# Fitting a nanobody to a helical UVR domain

A lone phenylalanine sits just past the short loop that joins two helices in our target, a UVR domain-containing protein from Halobacteriales. Its ring offers a hydrophobic foothold on a highly charged surface, and the binder facing it is a nanobody of 119 residues. Nothing here is measured: every structure and every effect on binding is a prediction.

Target sequence: MARDYPKEAPAGVPPEDRERARELQHELVVLKARLESATFDQQEAYRRAIRDRREELRSLVETDT

Starting nanobody: QVQLVESGGGLVQPGGSLRLSCAASGSISGILLVGWYRQAPGEQRESVASMTGSGRTSYADSVKGRFTISRDNAKNTVALQMNSLKPEDTAVYYCHAFALVGIGWDDYWGQGTQVTVSS

Predicted starting complex, target first:
């Protein structure tokens, strides 16, 4: 069984962005686990991937439109 | 706000040893990775050693068996023990952390400490 259902979206995410926010949270869980087991050469790429997803997630919470 | 401050650099003869230390100030919610990078004149900054949140260590091939990364949880510090130093190890060494501060994970860098290995 794959992880089909998303975790609950963070507080402050508008309804239209909640699906994307849940996707990002799931990807972050996976990426953090991968960073923990990554080879030395892979670590920078995983760090960038984590940062980019968190930054996008932050933007969904901080939007004032 | 997080600041990383390195110490322990200096001039040492080939074959000598140095111990670098890195102290973090500020509030950190979680650390996914800490490590050391170095940059020699005219070269790109390169990874030297890293430690994951669980304590798993990794090293560049050029330093394996000579350098050891460690973490002192009581002092919230990270150290790099450098043994059997070579002239090729001459560089500015930077402390690095990939950590959660507030709502975001980001990379934090120290200002660097000079290590010079020369006769």
């Amino acid at each position: 069984m794959a992880r089909d259902y998303p975790k609950e979206a963070p507080a402050g995410v508008p309804p239209e962005d909640r699906e994307r926010a849940r996707e990002l949270q799931h990807e972050l869980v996976v990426l953090k686990a991968r960073l923990e087991s990554a080879t030395f050469d892979q670590q920078e790429a995983y760090r960038r991937a984590i940062r980019d997803r968190r930054e996008e997630l932050r933007s969904l919470v901080e939007t004032d439109t | 706000q997080v600041q990383l401050v390195e110490s322990g650099g200096g001039l040492v003869q080939p074959g000598g040893s140095l111990r670098l230390s890195c102290a973090a100030s500020g509030s950190i919610s979680g650390i996914l990775l800490v490590g050391w990078y170095r940059q020699a004149p005219g070269e790109q900054r390169e990874s030297v050693a890293s430690m994951t949140g669980s304590g798993r260590t990794s090293y560049a091939d050029s330093v394996k068996g000579r350098f050891t990364i460690s973490r002192d949880n009581a002092k919230n510090t990270v150290a790099l023990q450098m043994n059997s130093l070579k002239p090729e190890d001459t560089a500015v060494y930077y402390c690095h952390a990939f950590a959660l501060v507030g709502i975001g994970w980001d990379d934090y860098w120290g200002q660097g400490t000079q290590v010079t290995v020369s006769s």

Numbering runs sequentially along each chain, without an antibody scheme. The target's phenylalanine is Phe40. The helix before it supplies Lys32, Leu35 and Glu36, while its own helix carries Gln43, Ile50 and a stripe of arginines: Arg47, Arg51, Arg54 and Arg58. The nanobody meets them with its three binding loops, CDR1 to CDR3, and part of its framework.

Each variant is compared with the parent sequence, meaning the best design so far. Substitutions are always in the binder.

## CDR2 and the tip of CDR3

We begin with lysine in place of Gly53, a CDR2 residue that only grazes the target's Glu36. The binder is now predicted to bind more readily, and Lys53 joins the parent sequence. Its backbone makes a hydrogen bond to Glu36, although framework Tyr37 loses its bond to the target's Arg47. Replacing flexible glycine may steady the loop in a useful shape.

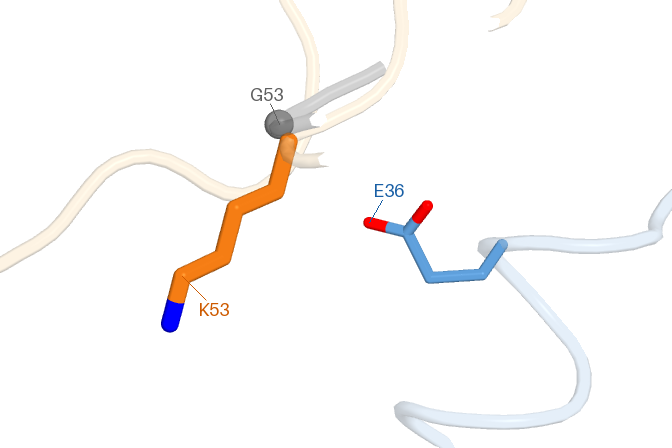
Lysine in place of Gly53 beside Glu36, with the old residue gray, the new side chain orange and target residues blue. In every panel, a dashed line is a polar contact in that particular model; the text counts only contacts that most of the models share.

Next come asparagine in place of Gly102 and isoleucine in place of Asp106. Gly102 has no lasting target contact, and Asp106, salt-bridged to the target's Arg51 at the start, only brushes it in this parent. The predicted outcome is a large loss. No reliable bound arrangement emerges, so contacts cannot explain it, though losing either loop flexibility or a negative charge could matter.

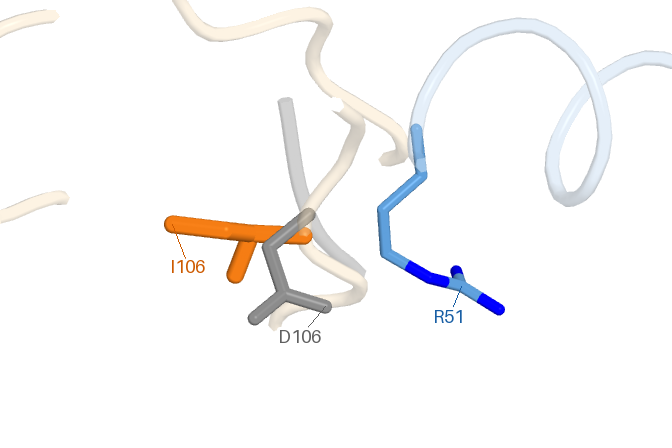
Isoleucine in place of Asp106 near target Arg51, with the variant laid onto the earlier design's pose.

Leucine in place of Ser50 changes a residue that rests against the target's Phe40 and hydrogen-bonds to Gln43. With it included, the binder is expected to underperform the parent sequence. Leucine touches both residues, but its side chain cannot form a hydrogen bond. The position seems to prefer something small and polar.

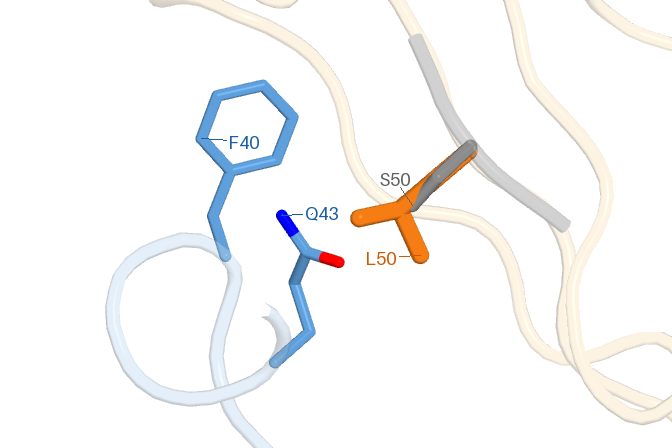
Leucine in place of Ser50, with target Phe40 and Gln43.

In CDR3, one variant combines serine in place of Ile103 with threonine in place of Gly104. Ile103 bonds through its backbone to the target's Arg54 and leans on Arg58, while Gly104 skims Arg54. This binder may well bind more avidly, according to the prediction, and both substitutions are carried forward. Ser103 keeps the backbone bond and adds a hydrogen bond to Arg58, while Thr104 lightly touches both arginines. Less hydrophobic bulk at 103 or a stiffer backbone at 104 could help, but neither can be credited alone.

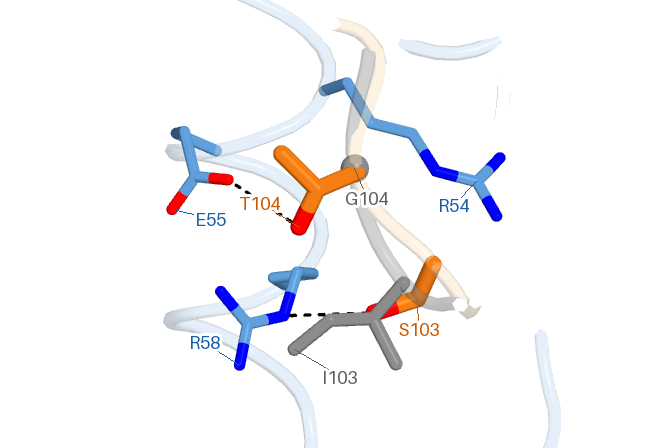
Serine in place of Ile103 and threonine in place of Gly104, with target Arg54, Glu55 and Arg58.

## Around the target's Lys32, Leu35 and Glu36

Isoleucine in place of Thr52 alters a side chain that both nestles against the target's Glu36 and hydrogen-bonds to it. In predicted binding, this variant is impaired. Isoleucine keeps the packing, but the hydrogen bond disappears, as does the one from the binder's Lys53 backbone. Both side chains are branched near the backbone, so threonine's hydroxyl is probably what matters.

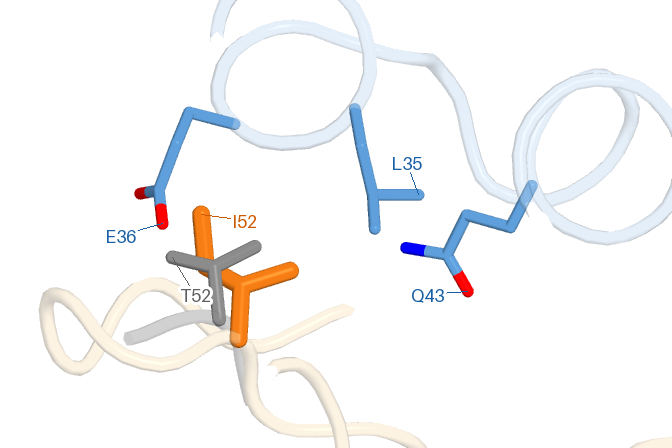
Isoleucine in place of Thr52, with target Leu35, Glu36 and Gln43.

CDR1 then receives methionine in place of both Leu32 and Leu33. Leu32 lies against the target's Lys32 and Leu35, and Leu33 against its Gln43 and Arg47. The pair is a predicted setback. Met32 keeps the same partners, while Met33 trades Arg47 for Leu35. Flexible methionine may fit less snugly than leucine at either position.

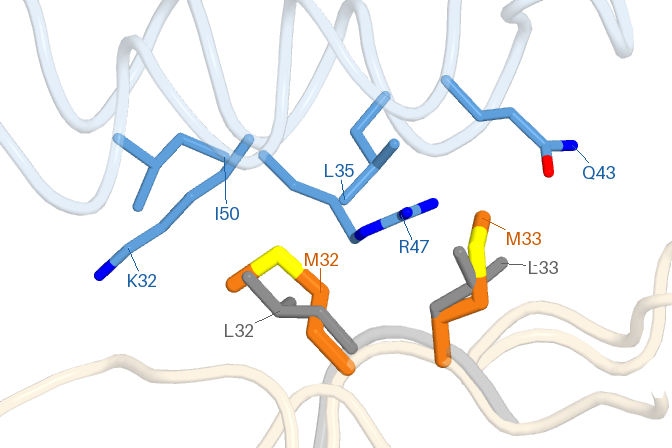
Methionine in place of Leu32 and Leu33, with target Lys32, Leu35, Gln43, Arg47 and Ile50.

Asparagine in place of Ser54 changes a residue whose backbone and side chain both hydrogen-bond to the target's Glu36. The binder is predicted to bind much as before, and the parent keeps serine. Asparagine preserves that bonding and adds some packing, which suggests that another small polar group can do the same job.

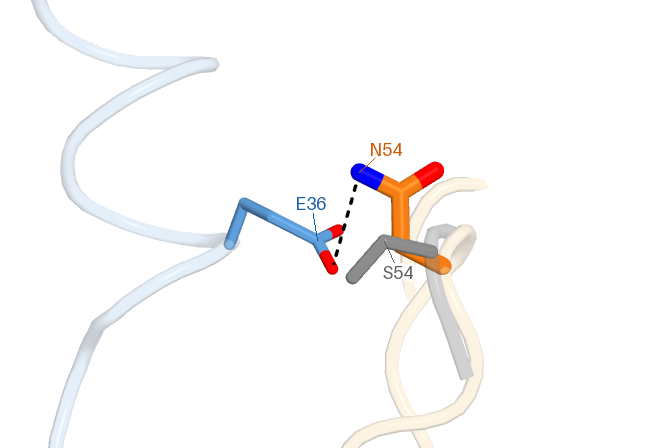
Asparagine in place of Ser54, with target Glu36.

Lysine in place of Thr52 revisits the threonine that packs and bonds with the target's Glu36. Against the parent sequence, the computed result is a large loss. Lysine still lies along Glu36 but bonds to the target's backbone at Glu36 and Ala38. Meanwhile, the binder's Lys53 loses its bond and Ser50 loses its packing against Phe40. Despite the complementary charge, lysine seems too long and probably displaces the loop.

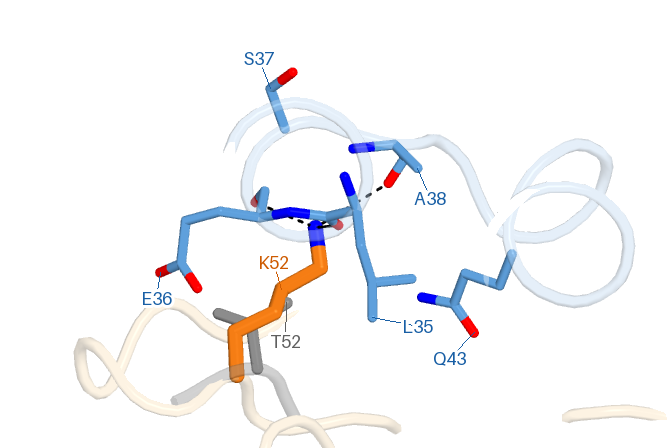
Lysine in place of Thr52, with target Leu35, Glu36, Ser37, Ala38 and Gln43.

Alanine in place of Leu33 shortens the side chain that meets the target's Gln43 and Arg47. As long as it is present, the binder is expected to fall far short of the parent. The complex cannot be modelled with confidence, so the new contacts are unknown. A methyl group plausibly leaves a gap where leucine fills the interface.

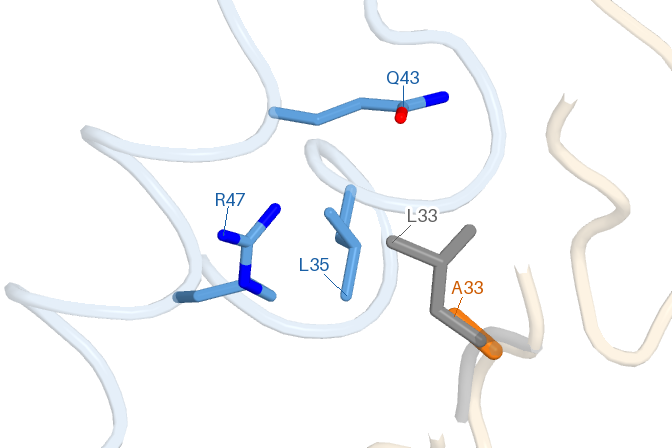
Alanine in place of Leu33, laid onto the earlier design's pose, with target Leu35, Gln43 and Arg47.

Aspartate in place of Leu32 brings a negative charge to the position resting on the target's Lys32 and Leu35. With it, the binder is predicted to bind far less avidly. Aspartate forms a salt bridge with Lys32, but the packing is gone. An ion pair that competes with water probably cannot repay the lost hydrophobic contact.

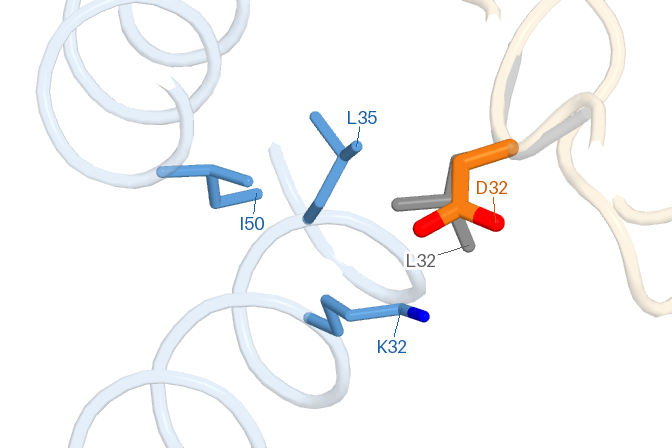
Aspartate in place of Leu32, with target Lys32, Leu35 and Ile50.

Another variant has tryptophan in place of Leu32 and glutamine in place of Thr104. The leucine packs against the target's Lys32 and Leu35, and the threonine just reaches Arg54 and Arg58. Modelled binding is severely impaired. Trp32 retains the packing and bonds to the backbone of Lys32, while Gln104 brushes the target's Arg51, Arg54, Glu55 and Arg58. These contacts do not explain the drop, and either substitution could be responsible.

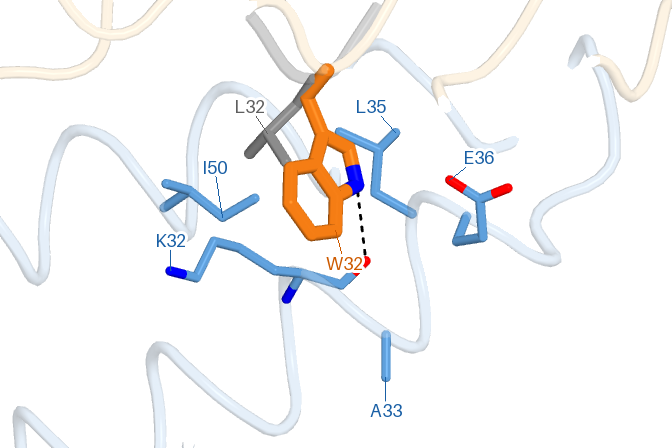
Tryptophan in place of Leu32, with target Lys32, Ala33, Leu35, Glu36 and Ile50.

## Phe40 and the arginine stripe

Glutamine in place of Ser58 lengthens a CDR2 residue that sits against the target's Phe40. This is a predicted improvement, and Gln58 enters the parent sequence. It hydrogen-bonds to the target's backbone at Ala38 and Phe40 and packs against Thr39 and Phe40, although the binder's Ser50 gives up its own Phe40 contact. Glutamine seems to have the reach to engage backbone groups left available where the target's chain turns.

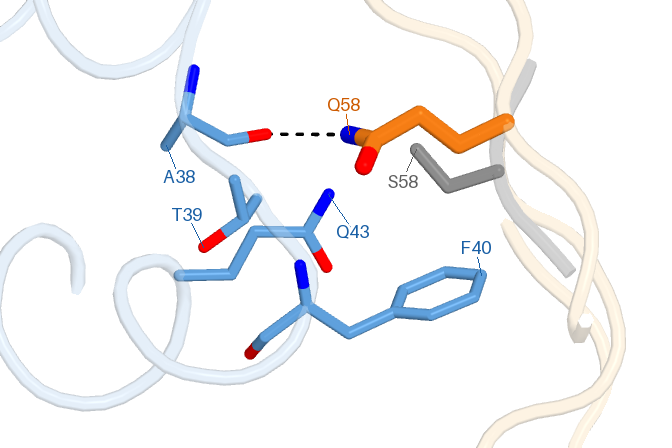
Glutamine in place of Ser58, with target Ala38, Thr39, Phe40 and Gln43.

Threonine in place of Leu32 arrives together with lysine in place of Ser103. Leu32 covers the target's Lys32 and Leu35, while Ser103 bonds to its Arg54 and Arg58. The binder is now predicted to bind much less readily. Thr32 scarcely reaches Leu35, and Lys103 retains only the backbone bond to Arg54. Lost packing, a positive charge among arginines, or both may be to blame.

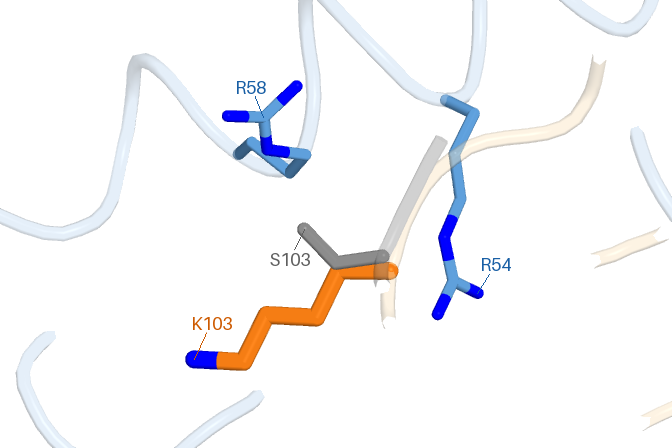
Lysine in place of Ser103, with target Arg54 and Arg58.

Phenylalanine in place of Ser50 puts a ring where the serine hydrogen-bonds to the target's Gln43. The computed outcome is a loss. Like leucine before it, phenylalanine packs against the target's Phe40 and Gln43 without that bond, which strengthens the case for a small polar residue here.

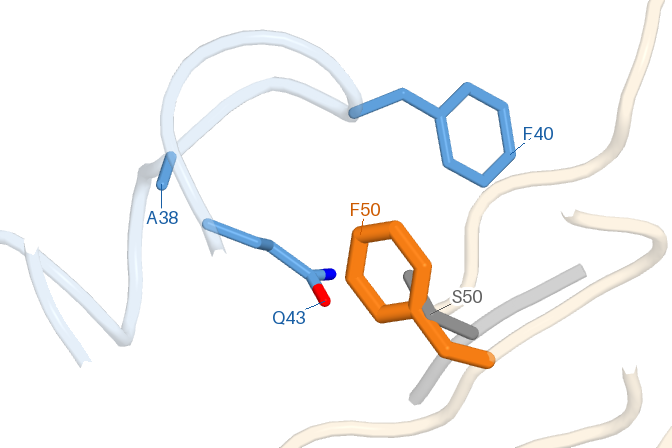
Phenylalanine in place of Ser50, with target Ala38, Phe40 and Gln43.

Histidine in place of Arg56 changes a residue in only glancing contact with the target's Glu36 and Ser37. The variant is expected to track the parent closely, and it is not kept. Histidine bonds to the backbone of Glu36, and the binder's Leu32 gains contact with the target's Ile50, but these additions apparently bring little net benefit.

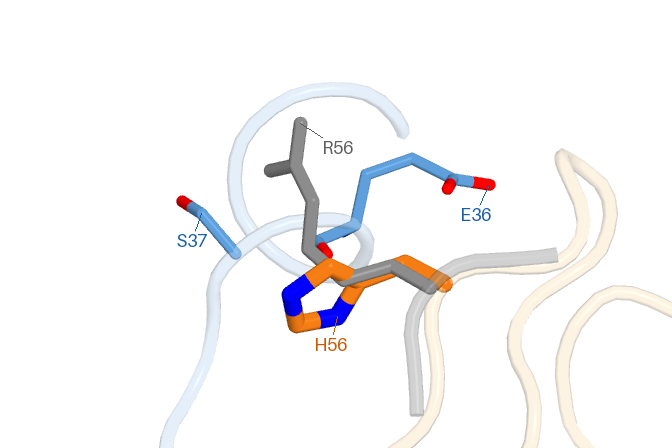
Histidine in place of Arg56, with target Glu36 and Ser37.

Proline in place of Ser103 alters the residue that bonds to the target's Arg58 and, through its backbone, to Arg54. The prediction is that it may well bind just as before, so serine stays. Proline keeps the backbone bond and packs against Arg58 instead, suggesting that serine's hydroxyl is dispensable and a compact residue is enough.

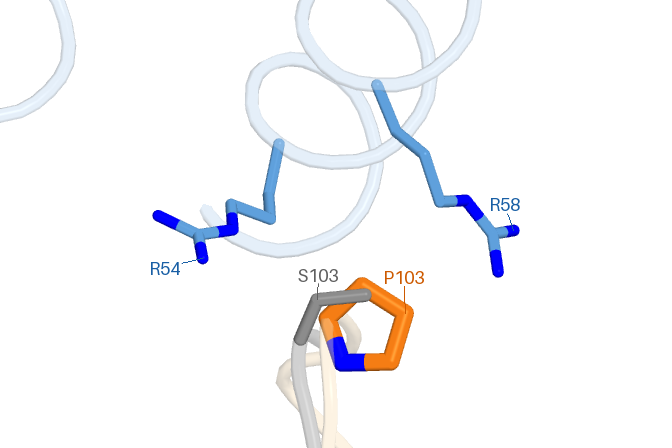
Proline in place of Ser103, with target Arg54 and Arg58.

Threonine in place of Ser54 is paired with valine in place of Tyr59. Ser54 hydrogen-bonds to the target's Glu36, while Tyr59 lies at the fringe of Phe40. Predicted binding is essentially unchanged, and neither is adopted. Thr54 maintains the bonding and adds packing, and Val59 stays just as peripheral, which probably explains the tolerance.

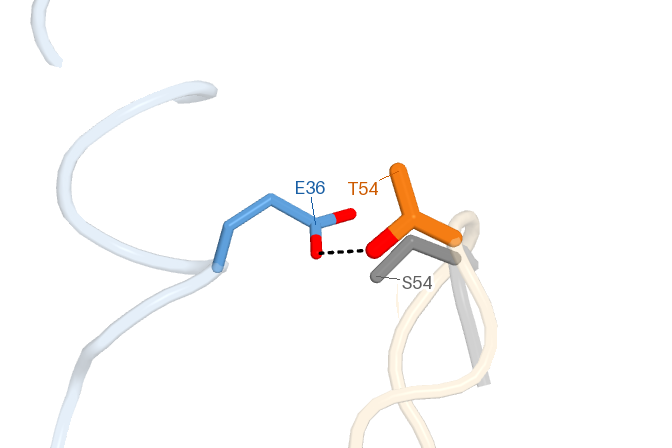
Threonine in place of Ser54, with target Glu36.

Glutamate in place of Phe98 exchanges a CDR3 ring lying against the target's Arg47 and Ile50 for an acid. This is a major predicted setback, and no trustworthy bound structure emerges. Although arginines are nearby, the position probably needs a nonpolar surface to cover Ile50 and the hydrocarbon stem of Arg47.

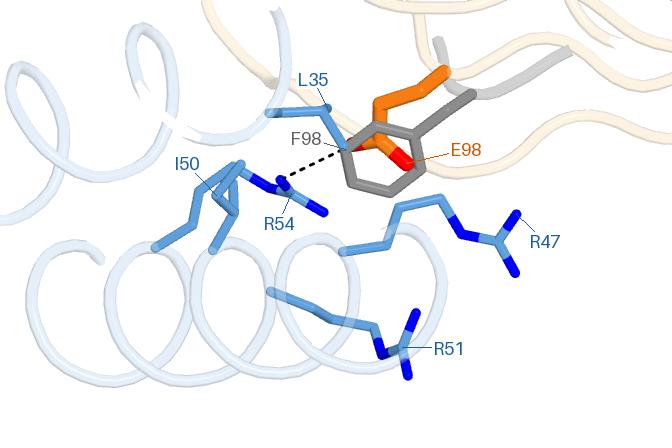
Glutamate in place of Phe98, with target Leu35, Arg47, Ile50, Arg51 and Arg54.

## The whole interface

The best design carries lysine in place of Gly53, glutamine in place of Ser58, serine in place of Ile103 and threonine in place of Gly104. It is predicted to bind far better than the starting nanobody, and its interface is modelled with confidence.

Final sequence: QVQLVESGGGLVQPGGSLRLSCAASGSISGILLVGWYRQAPGEQRESVASMTKSGRTQYADSVKGRFTISRDNAKNTVALQMNSLKPEDTAVYYCHAFALVGSTWDDYWGQGTQVTVSS

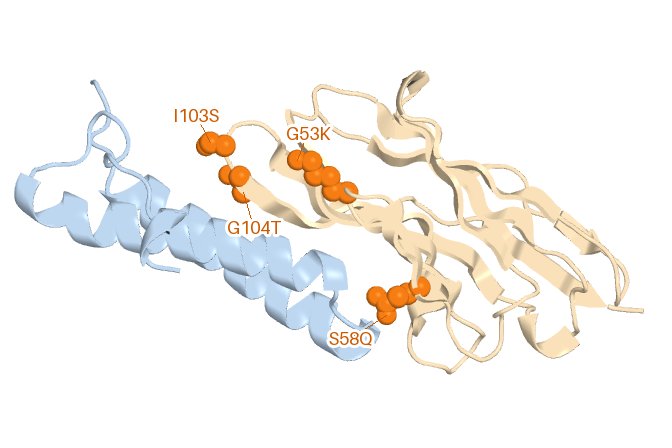
The final complex, with the target pale blue, the binder pale orange and the side chains that differ from the start as orange spheres.

The predictions favor a hydrophobic center, with the binder's Leu32, Leu33 and Phe98 covering the target's Leu35, Ile50 and the stems of nearby polar side chains. Binder Trp105 shares this role, though it is never varied.

Around that center, they favor polar residues of suitable length. In CDR2, that means serine at 50 for the target's Gln43, and threonine at 52 with a small hydrogen-bonding residue at 54 for Glu36. Lysine is preferred to glycine at 53, and glutamine at 58 reaches the turn beside Phe40. In CDR3, a compact residue at 103 alongside Thr104 suits Arg54 and Arg58, while the binder's Asp106 and Asp107 form salt bridges with the arginine stripe, although neither acid is tested alone.

The predictions argue against shrinking or charging the hydrophobic center, putting bulky nonpolar side chains at 50, and trading the hydroxyl at 52 for a greasy or long side chain. Even on this highly charged target, an opposite charge is expected to be a poor exchange for a residue that already fits.